# Minibinder mutations against a Bacillales NAD(P)H-dependent flavin oxidoreductase

Target sequence: MYVIAGGGFSDGRGLISALSLGAEGIVMGTRFMATQEAPIHENVKQWMVSANETDTVVIQRNIGSPSRVALNAVSKEVDKLENEGATIEQLIPLITGQRSKKVYFEGNLDGGIWSCGQSVGLIKEILTVNELIKQIVQEAKNSFEFIQSRIESIRT

Starting binder: MGYTEEEAEEIMESWLKQNGIDPEDPDFPEKYPGGFAGLVPRSDDDDELHVPYFDSNTRKFIFV

Folding the sequences together gives this model.
């Protein structure tokens, strides 16, 4: 069985942290939505660059399928309805994938729910996938060298 | 010890499925439009990583 860390990773320091905890690698979703190649509307990518980690919310708590999504008019309404005891039947019109297409295809950020992890607050620019990978690897190498230097200074 | 490209794909798929993300879902591009990228050690090169990128439109892995 392979151990891979996921959720909340967007940079090379994250990679080093996961490796130090015993993971063999990381998986990223949110970070790669904010790339030039990602097939989503530019409005979504620009929102991600400007967003903070507090611009997300967990919804679908009451139906046993919690999901972190971008904070917008729709997700706020879902959150409100859940706090009021809404049934899945009441939530479906808001959480349907067809509404999410308005976000991805039309750039209507309030058109539906869309998945977005807290790591969105670490995204500062839209790169190509290749540029992003090179950046993450270099950050990991730099972070490792920095950590190695600190560890080597500890007397035993 | 690192992994082959085939092993890196298996690792990625296993993680997705463990998290309720079905890479064979016909609605995958609409649910996960950015796809997913992993960074996984190579078996044949100590200083390099495999980067299996699962493209949401093609639903195929690309190694970057």
């Amino acid at each position: 069985m392979y151990v891979i860390a996921g959720g909340g990773f967007s940079d090379g320091r994250g990679l080093i942290s996961a490796l130090s905890l015993g993971a063999e690698g990381i998986v990223m979703g949110t970070r790669f939505m904010a790339t030039q190649e990602a097939p989503i509307h530019e409005n979504v990518k620009q929102w991600m660059v400007s967003a903070n980690e507090t611009d997300t919310v967990v919804i679908q708590r009451n139906i046993g399928s919690p999901s972190r999504v971008a904070l917008n008019a729709v997700s706020k309404e879902v959150d409100k309805l859940e706090n009021e005891g809404a049934t899945i039947e009441q939530l479906i019109p808001l959480i349907t994938g067809q509404r999410s297409k308005k976000v991805y295809f039309e750039g209507n950020l309030d058109g539906g729910i869309w998945s977005c992890g807290q790591s969105v607050g670490l995204i500062k620019e839209i790169l190509t996938v290749n540029e992003l990978i090179k950046q993450i690897v270099q950050e990991a190498k730099n972070s490792f060298e920095f950590i190695q230097s600190r560890i080597e200074s500890i007397r035993t | 010890m690192g992994y082959t490209e085939e092993e890196a794909e298996e690792i990625m798929e296993s993680w997705l499925k463990q998290n309720g993300i079905d890479p064979e879902d016909p609605d995958f591009p609409e649910k996960y439009p950015g796809g997913f990228a992993g960074l996984v050690p190579r078996s044949d090169d100590d200083d390099e990583l495999h980067v299996p990128y699962f493209d949401s439109n093609t639903r195929k892995f690309i190694f970057v």

All structures and binding outcomes here are computed from models of the target–binder complex, not measured.

## Step 1: P33L + F36Y

Carrying P33L + F36Y, the binder is predicted to attach less firmly. Leucine frees a loop backbone that proline constrains, and tyrosine adds a hydroxyl to the first strand. Neither the start nor the variant docks convincingly, so contacts cannot explain the difference. The starting design stays.

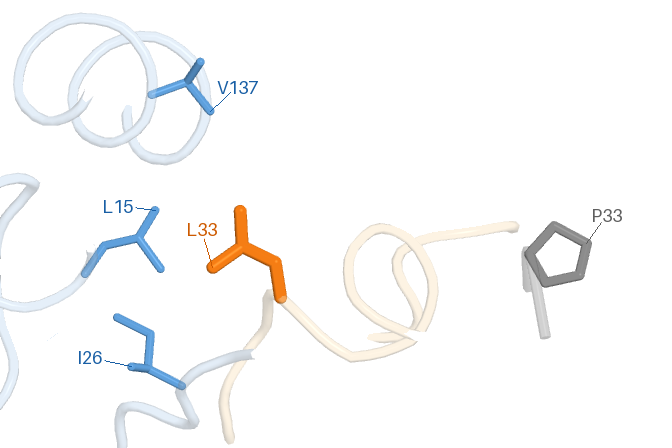
P33L with the old binder laid onto the new pose, showing the old side chain in gray, the new one in orange, and target Leu15, Ile26 and Val137 in blue. Throughout, dashed lines are the polar contacts of just the one model drawn; a bond that most other predictions lack is treated as absent in the text.

## Step 2: E30R + V40F

In the E30R + V40F variant, predicted recognition of the target is about equal to that of the start. One mutation reverses a loop charge and the other adds an aromatic ring to a loop. The binder still has no reliable placement, and neither is kept.

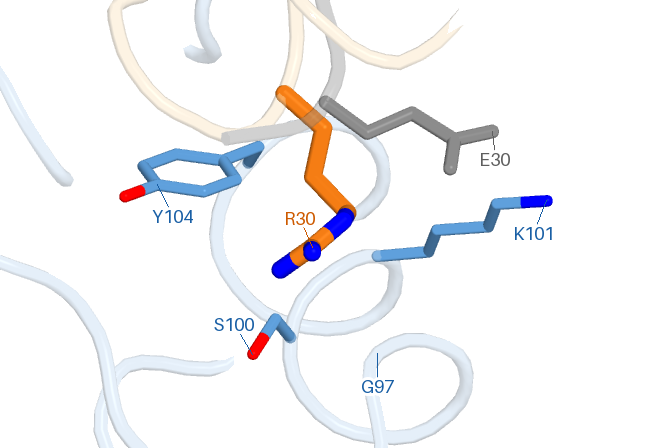
E30R with target Gly97, Ser100, Lys101 and Tyr104.

## Step 3: I11M + V64I

Predicted affinity for the I11M + V64I variant goes up. A defined complex now appears: binder Met11, in the first helix, lies against target Tyr2, Ile4 and Glu24, while the binder's C-terminal Ile64 meets target Val129. Flexible methionine may fit this patch better than branched isoleucine, though either mutation could be responsible. This becomes the best design so far.

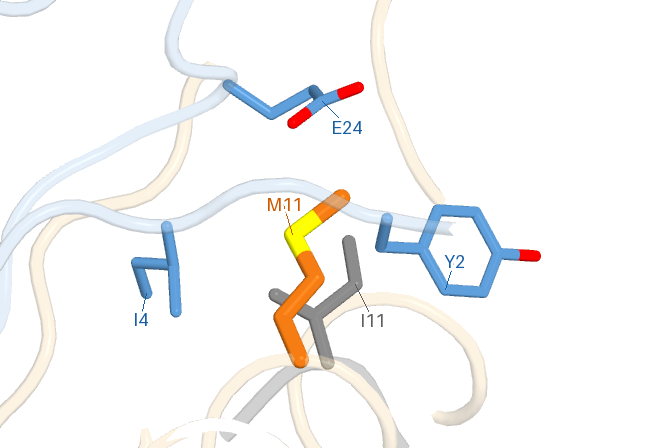
I11M with target Tyr2, Ile4 and Glu24.

## Step 4: Y3F + A37V

With Y3F + A37V in place, the binder is predicted to outbind the best design so far. In the binder's N-terminal loop, Phe3 keeps tyrosine's contact with target Glu24 and adds target Tyr2. Binder Val37, like alanine, makes a backbone hydrogen bond to target Met28 and touches target Phe32; valine's preference for strands may steady this pairing. Binder Met12 also reaches target Ile4. Both mutations carry forward.

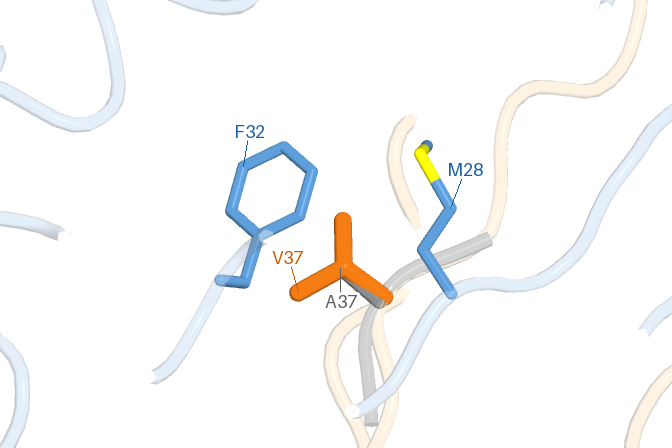
A37V with target Met28 and Phe32.

## Step 5: G34A + L39I

Carrying G34A + L39I, the binder is expected to attach much more firmly. Binder Gly34 only grazes target Met33 and Pro39, whereas Ala34 rests against target Phe32 and Met33. On the first strand, binder Ile39 keeps leucine's backbone hydrogen bond to target Ile26 and its contacts with target Ile26, Met28 and Ile136, and adds Ile133.

Binder Pro41 gains target Leu19, while binder Met12 loses target Ile4 and Val27. Fuller hydrophobic packing at the two mutated sites plausibly outweighs those losses, and both mutations are kept.

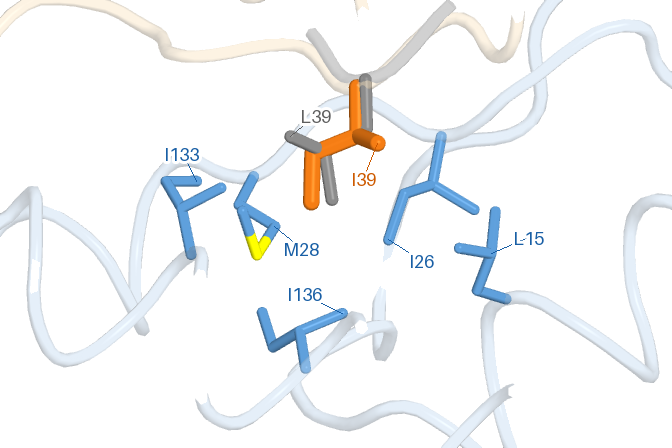
L39I with target Leu15, Ile26, Met28, Ile133 and Ile136.

## Step 6: G38I + Y53V

In the G38I + Y53V variant, modelled recognition is far poorer than in the best design so far, and docking becomes uncertain. Binder Gly38 skims target Ile26 and Val27, where isoleucine may crowd the paired strands. On the binder's second strand, valine removes the Tyr53 ring that leans on target Phe32. The pair is dropped.

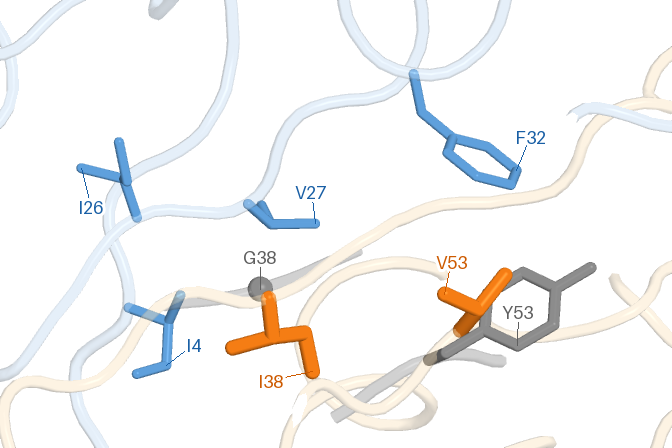
G38I and Y53V with target Ile4, Ile26, Val27 and Phe32.

## Step 7: I39G + Y53F

Predicted affinity for the I39G + Y53F variant falls sharply, and no reliable complex remains. Glycine removes the binder side chain nestled among target Ile26, Met28, Ile133 and Ile136, and probably loosens the strand. That seems more disruptive than removing the hydroxyl of binder Tyr53, but the two are not separated. Neither is kept.

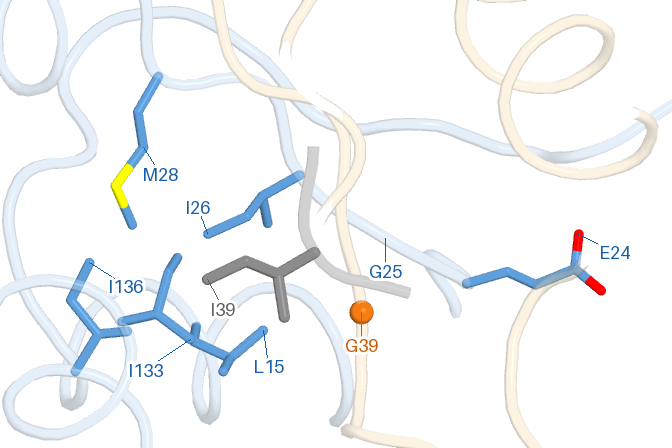
I39G with target Leu15, Glu24, Gly25, Ile26, Met28, Ile133 and Ile136.

## Step 8: F3K + E30V

With F3K + E30V in place, the modelled binder greatly underperforms the best design so far. Binder Lys3 retains target Tyr2 but loses Glu24, despite their opposite charges. Binder Val30 keeps glutamate's contacts with target Gly97 and Lys101 and adds Tyr104, but removes a negative charge beside that lysine.

Binder Ile64 regains target Val129. However, binder Lys31 loses its backbone hydrogen bond to target Tyr104, and binder Ile39 loses target Ile26 and Ile133, suggesting a wider disturbance. The variant is set aside.

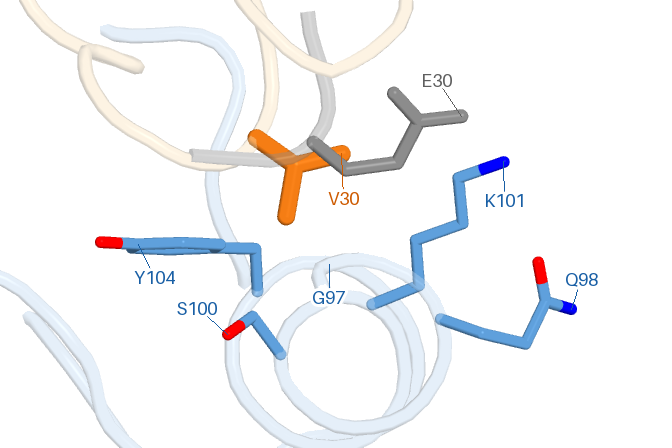
E30V with target Gly97, Gln98, Ser100, Lys101 and Tyr104.

## Step 9: E30L + Y53E

Carrying E30L + Y53E, the binder is predicted to attach far less firmly, with no dependable placement. Leucine replaces the binder's acid near target Lys101, while glutamate puts a charge where binder Tyr53 meets the nonpolar ring of target Phe32. Either mismatch could matter, and both mutations are discarded.

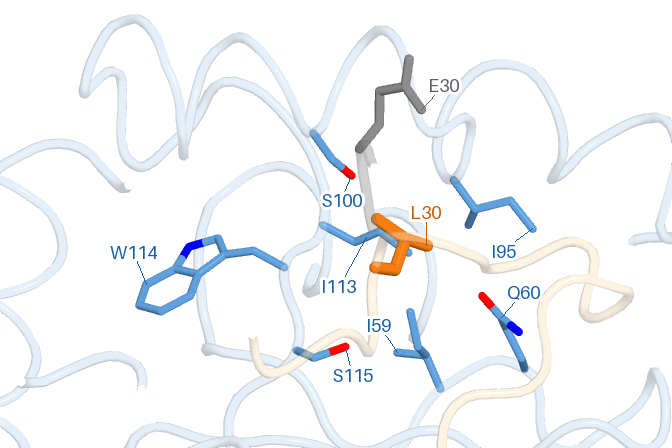
E30L laid onto the earlier design's pose, with target Ile59, Gln60, Ile95, Ser100, Ile113, Trp114 and Ser115.

## Step 10: F3L + D27Q

In the F3L + D27Q variant, predicted recognition improves over the best design so far. Binder Leu3 touches target Tyr2 and Glu24 as phenylalanine does, so these contacts need no ring. In a binder loop, Gln27 preserves aspartate's hydrogen bond to the backbone of target Gly97 but no longer packs against that residue.

Binder Met11 gains target Val3, and binder Ile39 loses side-chain contact with target Ile26. These small shifts do not clearly explain the gain. Both mutations carry forward.

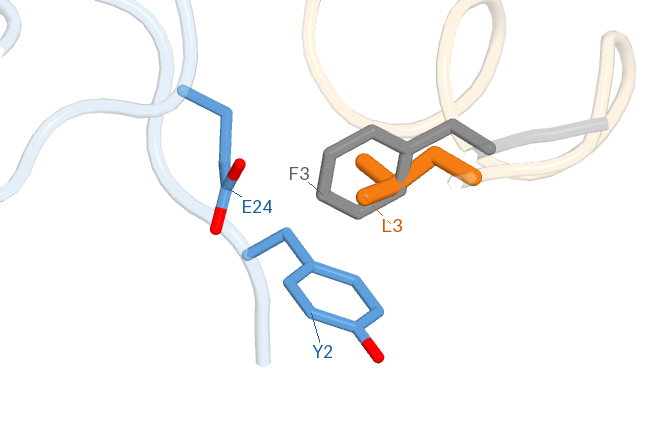
F3L with target Tyr2 and Glu24.

## Step 11: W15K + K31I

Predicted affinity for the W15K + K31I variant drops steeply, and the complex becomes uncertain. Binder Trp15, in the first helix, covers target Ile4, Gly6 and Val27, a nonpolar surface that charged lysine probably suits poorly. Isoleucine may also distort the loop where binder Lys31 touches target Gly97 and makes its backbone hydrogen bond to target Tyr104. Neither is retained.

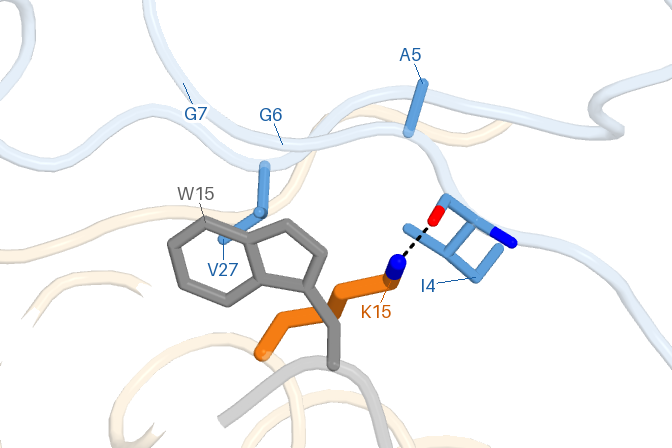
W15K with target Ile4, Ala5, Gly6, Gly7 and Val27.

## Step 12: E30I + Y53E

With E30I + Y53E in place, the binder is predicted to fall far short of the best design so far and cannot be placed reliably. As in step 9, the binder loses both its acid near target Lys101 and its ring against target Phe32. The shared Y53E is a suspect, but step 8 also pairs a hydrophobic residue at binder position 30 with a large decline. The pair is dropped.

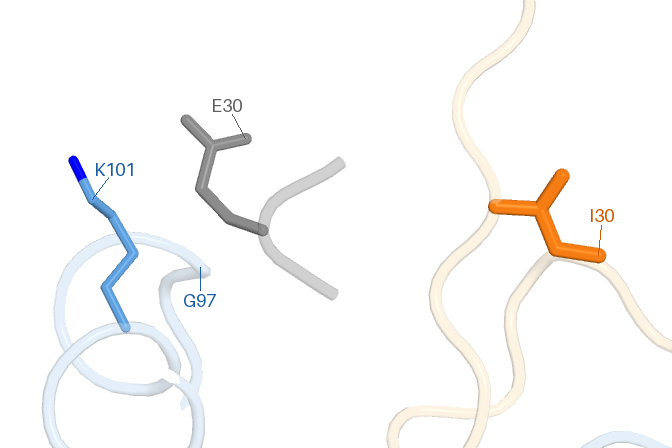
E30I laid onto the earlier design's pose, with target Gly97 and Lys101.

## Step 13: L3I + V37E

Carrying L3I + V37E, the binder is expected to attach much less firmly, and its docking is unresolved. Isoleucine reshapes the binder's contact with target Tyr2 and Glu24. Glutamate looks more costly, since it brings a charge to where binder Val37 sits against hydrophobic target Met28 and Phe32. Neither mutation carries forward.

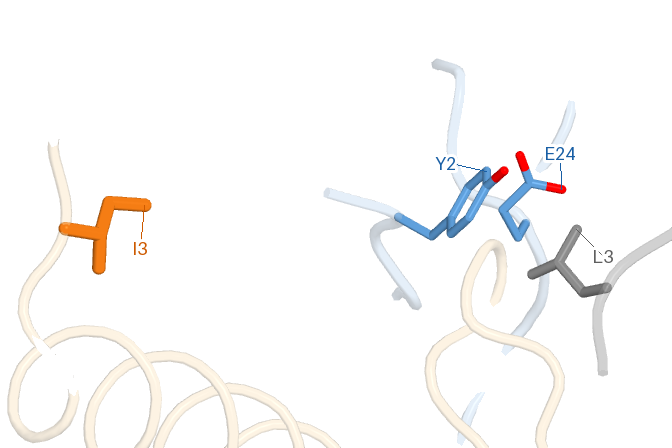
L3I laid onto the earlier design's pose, with target Tyr2 and Glu24.

## Step 14: W15Y + G38I

In the W15Y + G38I variant, computed recognition is far poorer than in the best design so far, with no trustworthy arrangement. Tyrosine offers a smaller ring than binder Trp15 to target Ile4, Gly6 and Val27. G38I accompanies a collapse as in step 6, consistent with little room beside target Ile26 and Val27, so the tyrosine cannot be judged alone. Both are discarded.

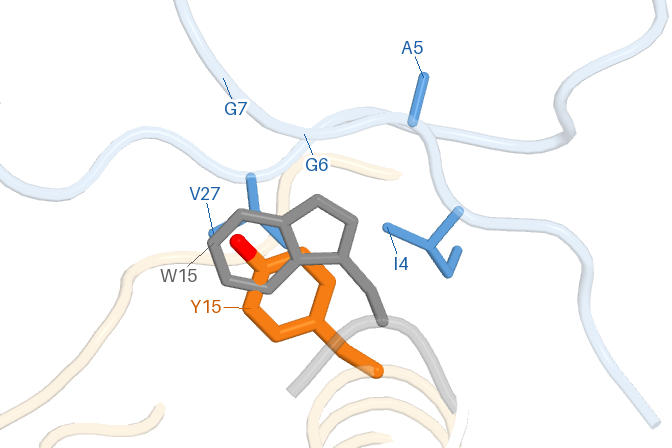
W15Y with target Ile4, Ala5, Gly6, Gly7 and Val27.

## Step 15: M11W + I39V

Predicted affinity for the M11W + I39V variant goes far down, and the binder loses its defined position. Rigid tryptophan may not fit where binder Met11 threads along target Tyr2, Val3, Ile4 and Glu24. Valine, one carbon smaller than binder Ile39, may underfill the space among target Met28, Ile133 and Ile136. Neither is kept.

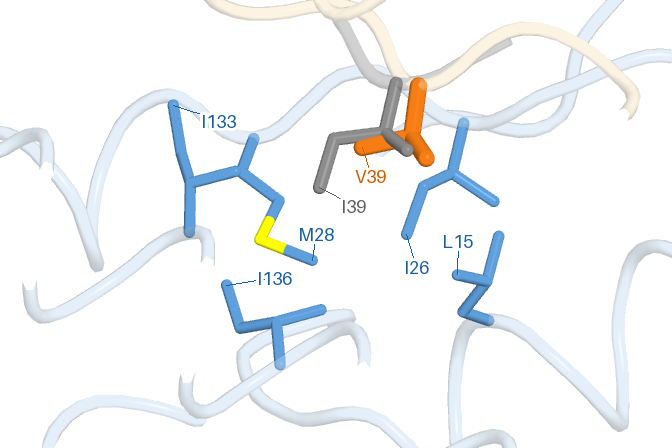
I39V with target Leu15, Ile26, Met28, Ile133 and Ile136.

## Step 16: V37I + R42N

With V37I + R42N in place, the modelled binder falls well behind the best design so far. Binder Ile37 keeps valine's backbone hydrogen bond to target Met28 and its packing with target Met28 and Phe32, and binder Ala34 regains that phenylalanine. In the loop after the strand, binder Arg42 forms a salt bridge with target Glu24, whereas Asn42 finds no lasting partner. The lost charge pair is the likelier cause, and the variant is dropped.

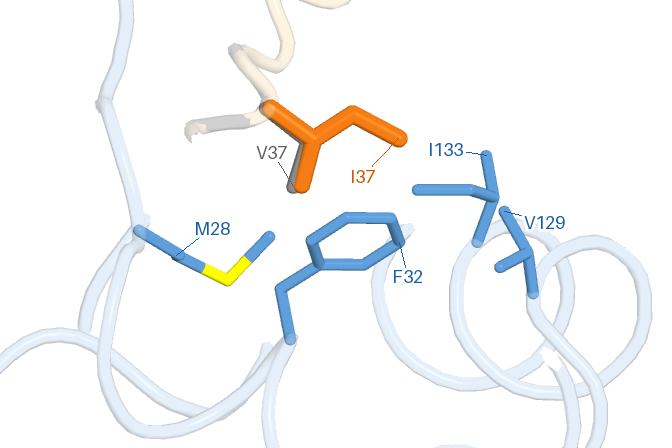
V37I with target Met28, Phe32, Val129 and Ile133.

## Step 17: M12F + V37L

Carrying M12F + V37L, the binder is predicted to attach far less firmly, without a credible docking. Binder Met12, in the first helix, touches target Val27 at this stage, and phenylalanine may be too bulky there. Leucine favors strands less than binder Val37 does and may sit differently against target Met28 and Phe32. Both are set aside.

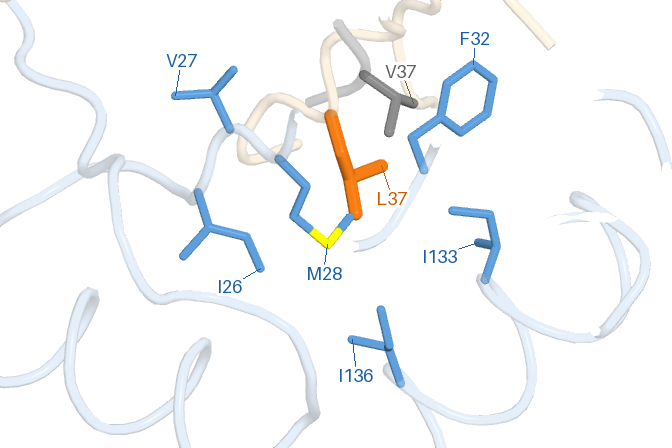
V37L laid onto the earlier design's pose, with target Ile26, Val27, Met28, Phe32, Ile133 and Ile136.

## Step 18: L3F + M12L

In the L3F + M12L variant, predicted recognition is much poorer than in the best design so far, and the complex is again uncertain. Binder Phe3 contacts target Tyr2 and Glu24 in earlier accepted designs, so suspicion falls more on replacing flexible binder Met12 with branched leucine beside target Val27. Neither mutation is adopted.

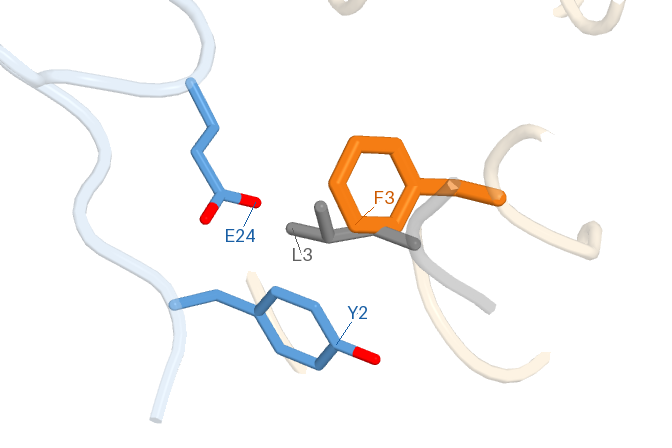
L3F with target Tyr2 and Glu24.

## Step 19: K31Y + R42N

Predicted affinity for the K31Y + R42N variant falls sharply. Binder Tyr31 keeps lysine's contact with target Gly97 and backbone hydrogen bond to target Tyr104, and adds hydrogen bonds to the backbone of target Ile95 and Gly97. Binder Glu30 gains a salt bridge to target Lys101.

Yet binder Asn42 again gives up the salt bridge to target Glu24, and binder Pro41 loses target Leu15. Both R42N variants decline despite gaining contacts elsewhere, which suggests the arginine matters. The pair is discarded.

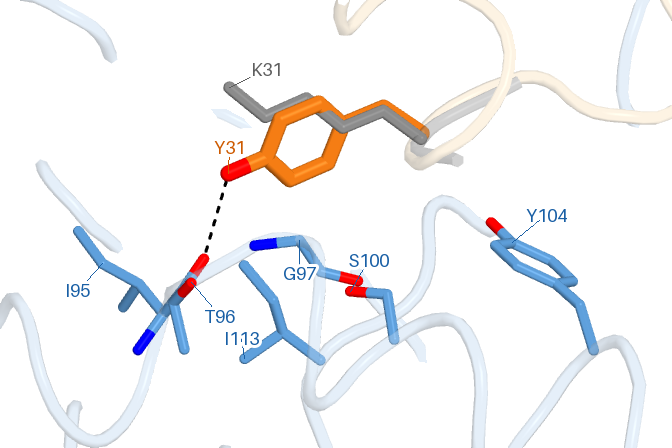
K31Y with target Ile95, Thr96, Gly97, Ser100, Tyr104 and Ile113.

## The final design

The best design overall comes from step 10 and carries Y3L + I11M + D27Q + G34A + A37V + L39I + V64I. It is predicted to bind far better than the start, through a confidently modelled interface.

Final binder: MGLTEEEAEEMMESWLKQNGIDPEDPQFPEKYPAGFVGIVPRSDDDDELHVPYFDSNTRKFIFI

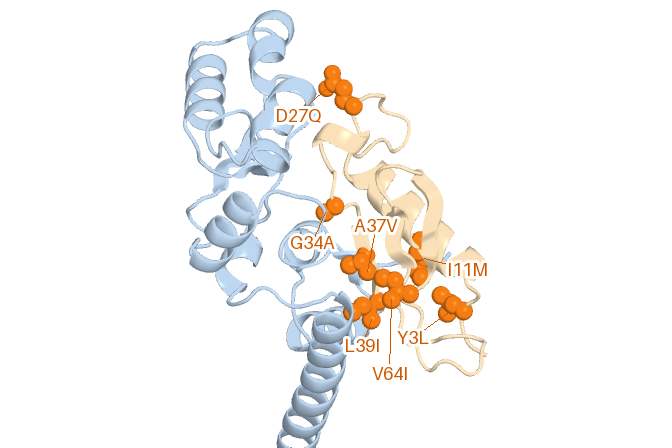
The whole final complex, with the target in pale blue, the binder in pale orange and side chains that differ from the start as orange spheres.

## What this target wants from a binder

The predictions favor a binder strand that pairs with the backbone of target Ile26 and Met28. Along it they favor binder Val37 against target Met28 and Phe32, a tiny Gly38, and Ile39 reaching target Met28, Ile133 and Ile136. Nearby, binder Ala34 meets target Met33 and binder Tyr53 covers target Phe32.

The target's N-terminal stretch and Val27 appear to suit nonpolar side chains: binder Leu3, flexible Met11 and Met12, and the broad ring of Trp15. Binder Pro33 adds packing with target Ile40, Tyr104 and Phe105, and binder Pro41 with target Leu15 and Leu19. At the edges, the models favor polar partners: binder Arg42 for target Glu24, Gln27 for the backbone of target Gly97, and Glu30 near target Lys101.

The predictions argue against charges at binder positions 15, 37 and 53, bulk at 38, a smaller side chain at 39, hydrophobic replacements at 30, and losing Arg42. Because every step changes two residues, each of these preferences remains an inference.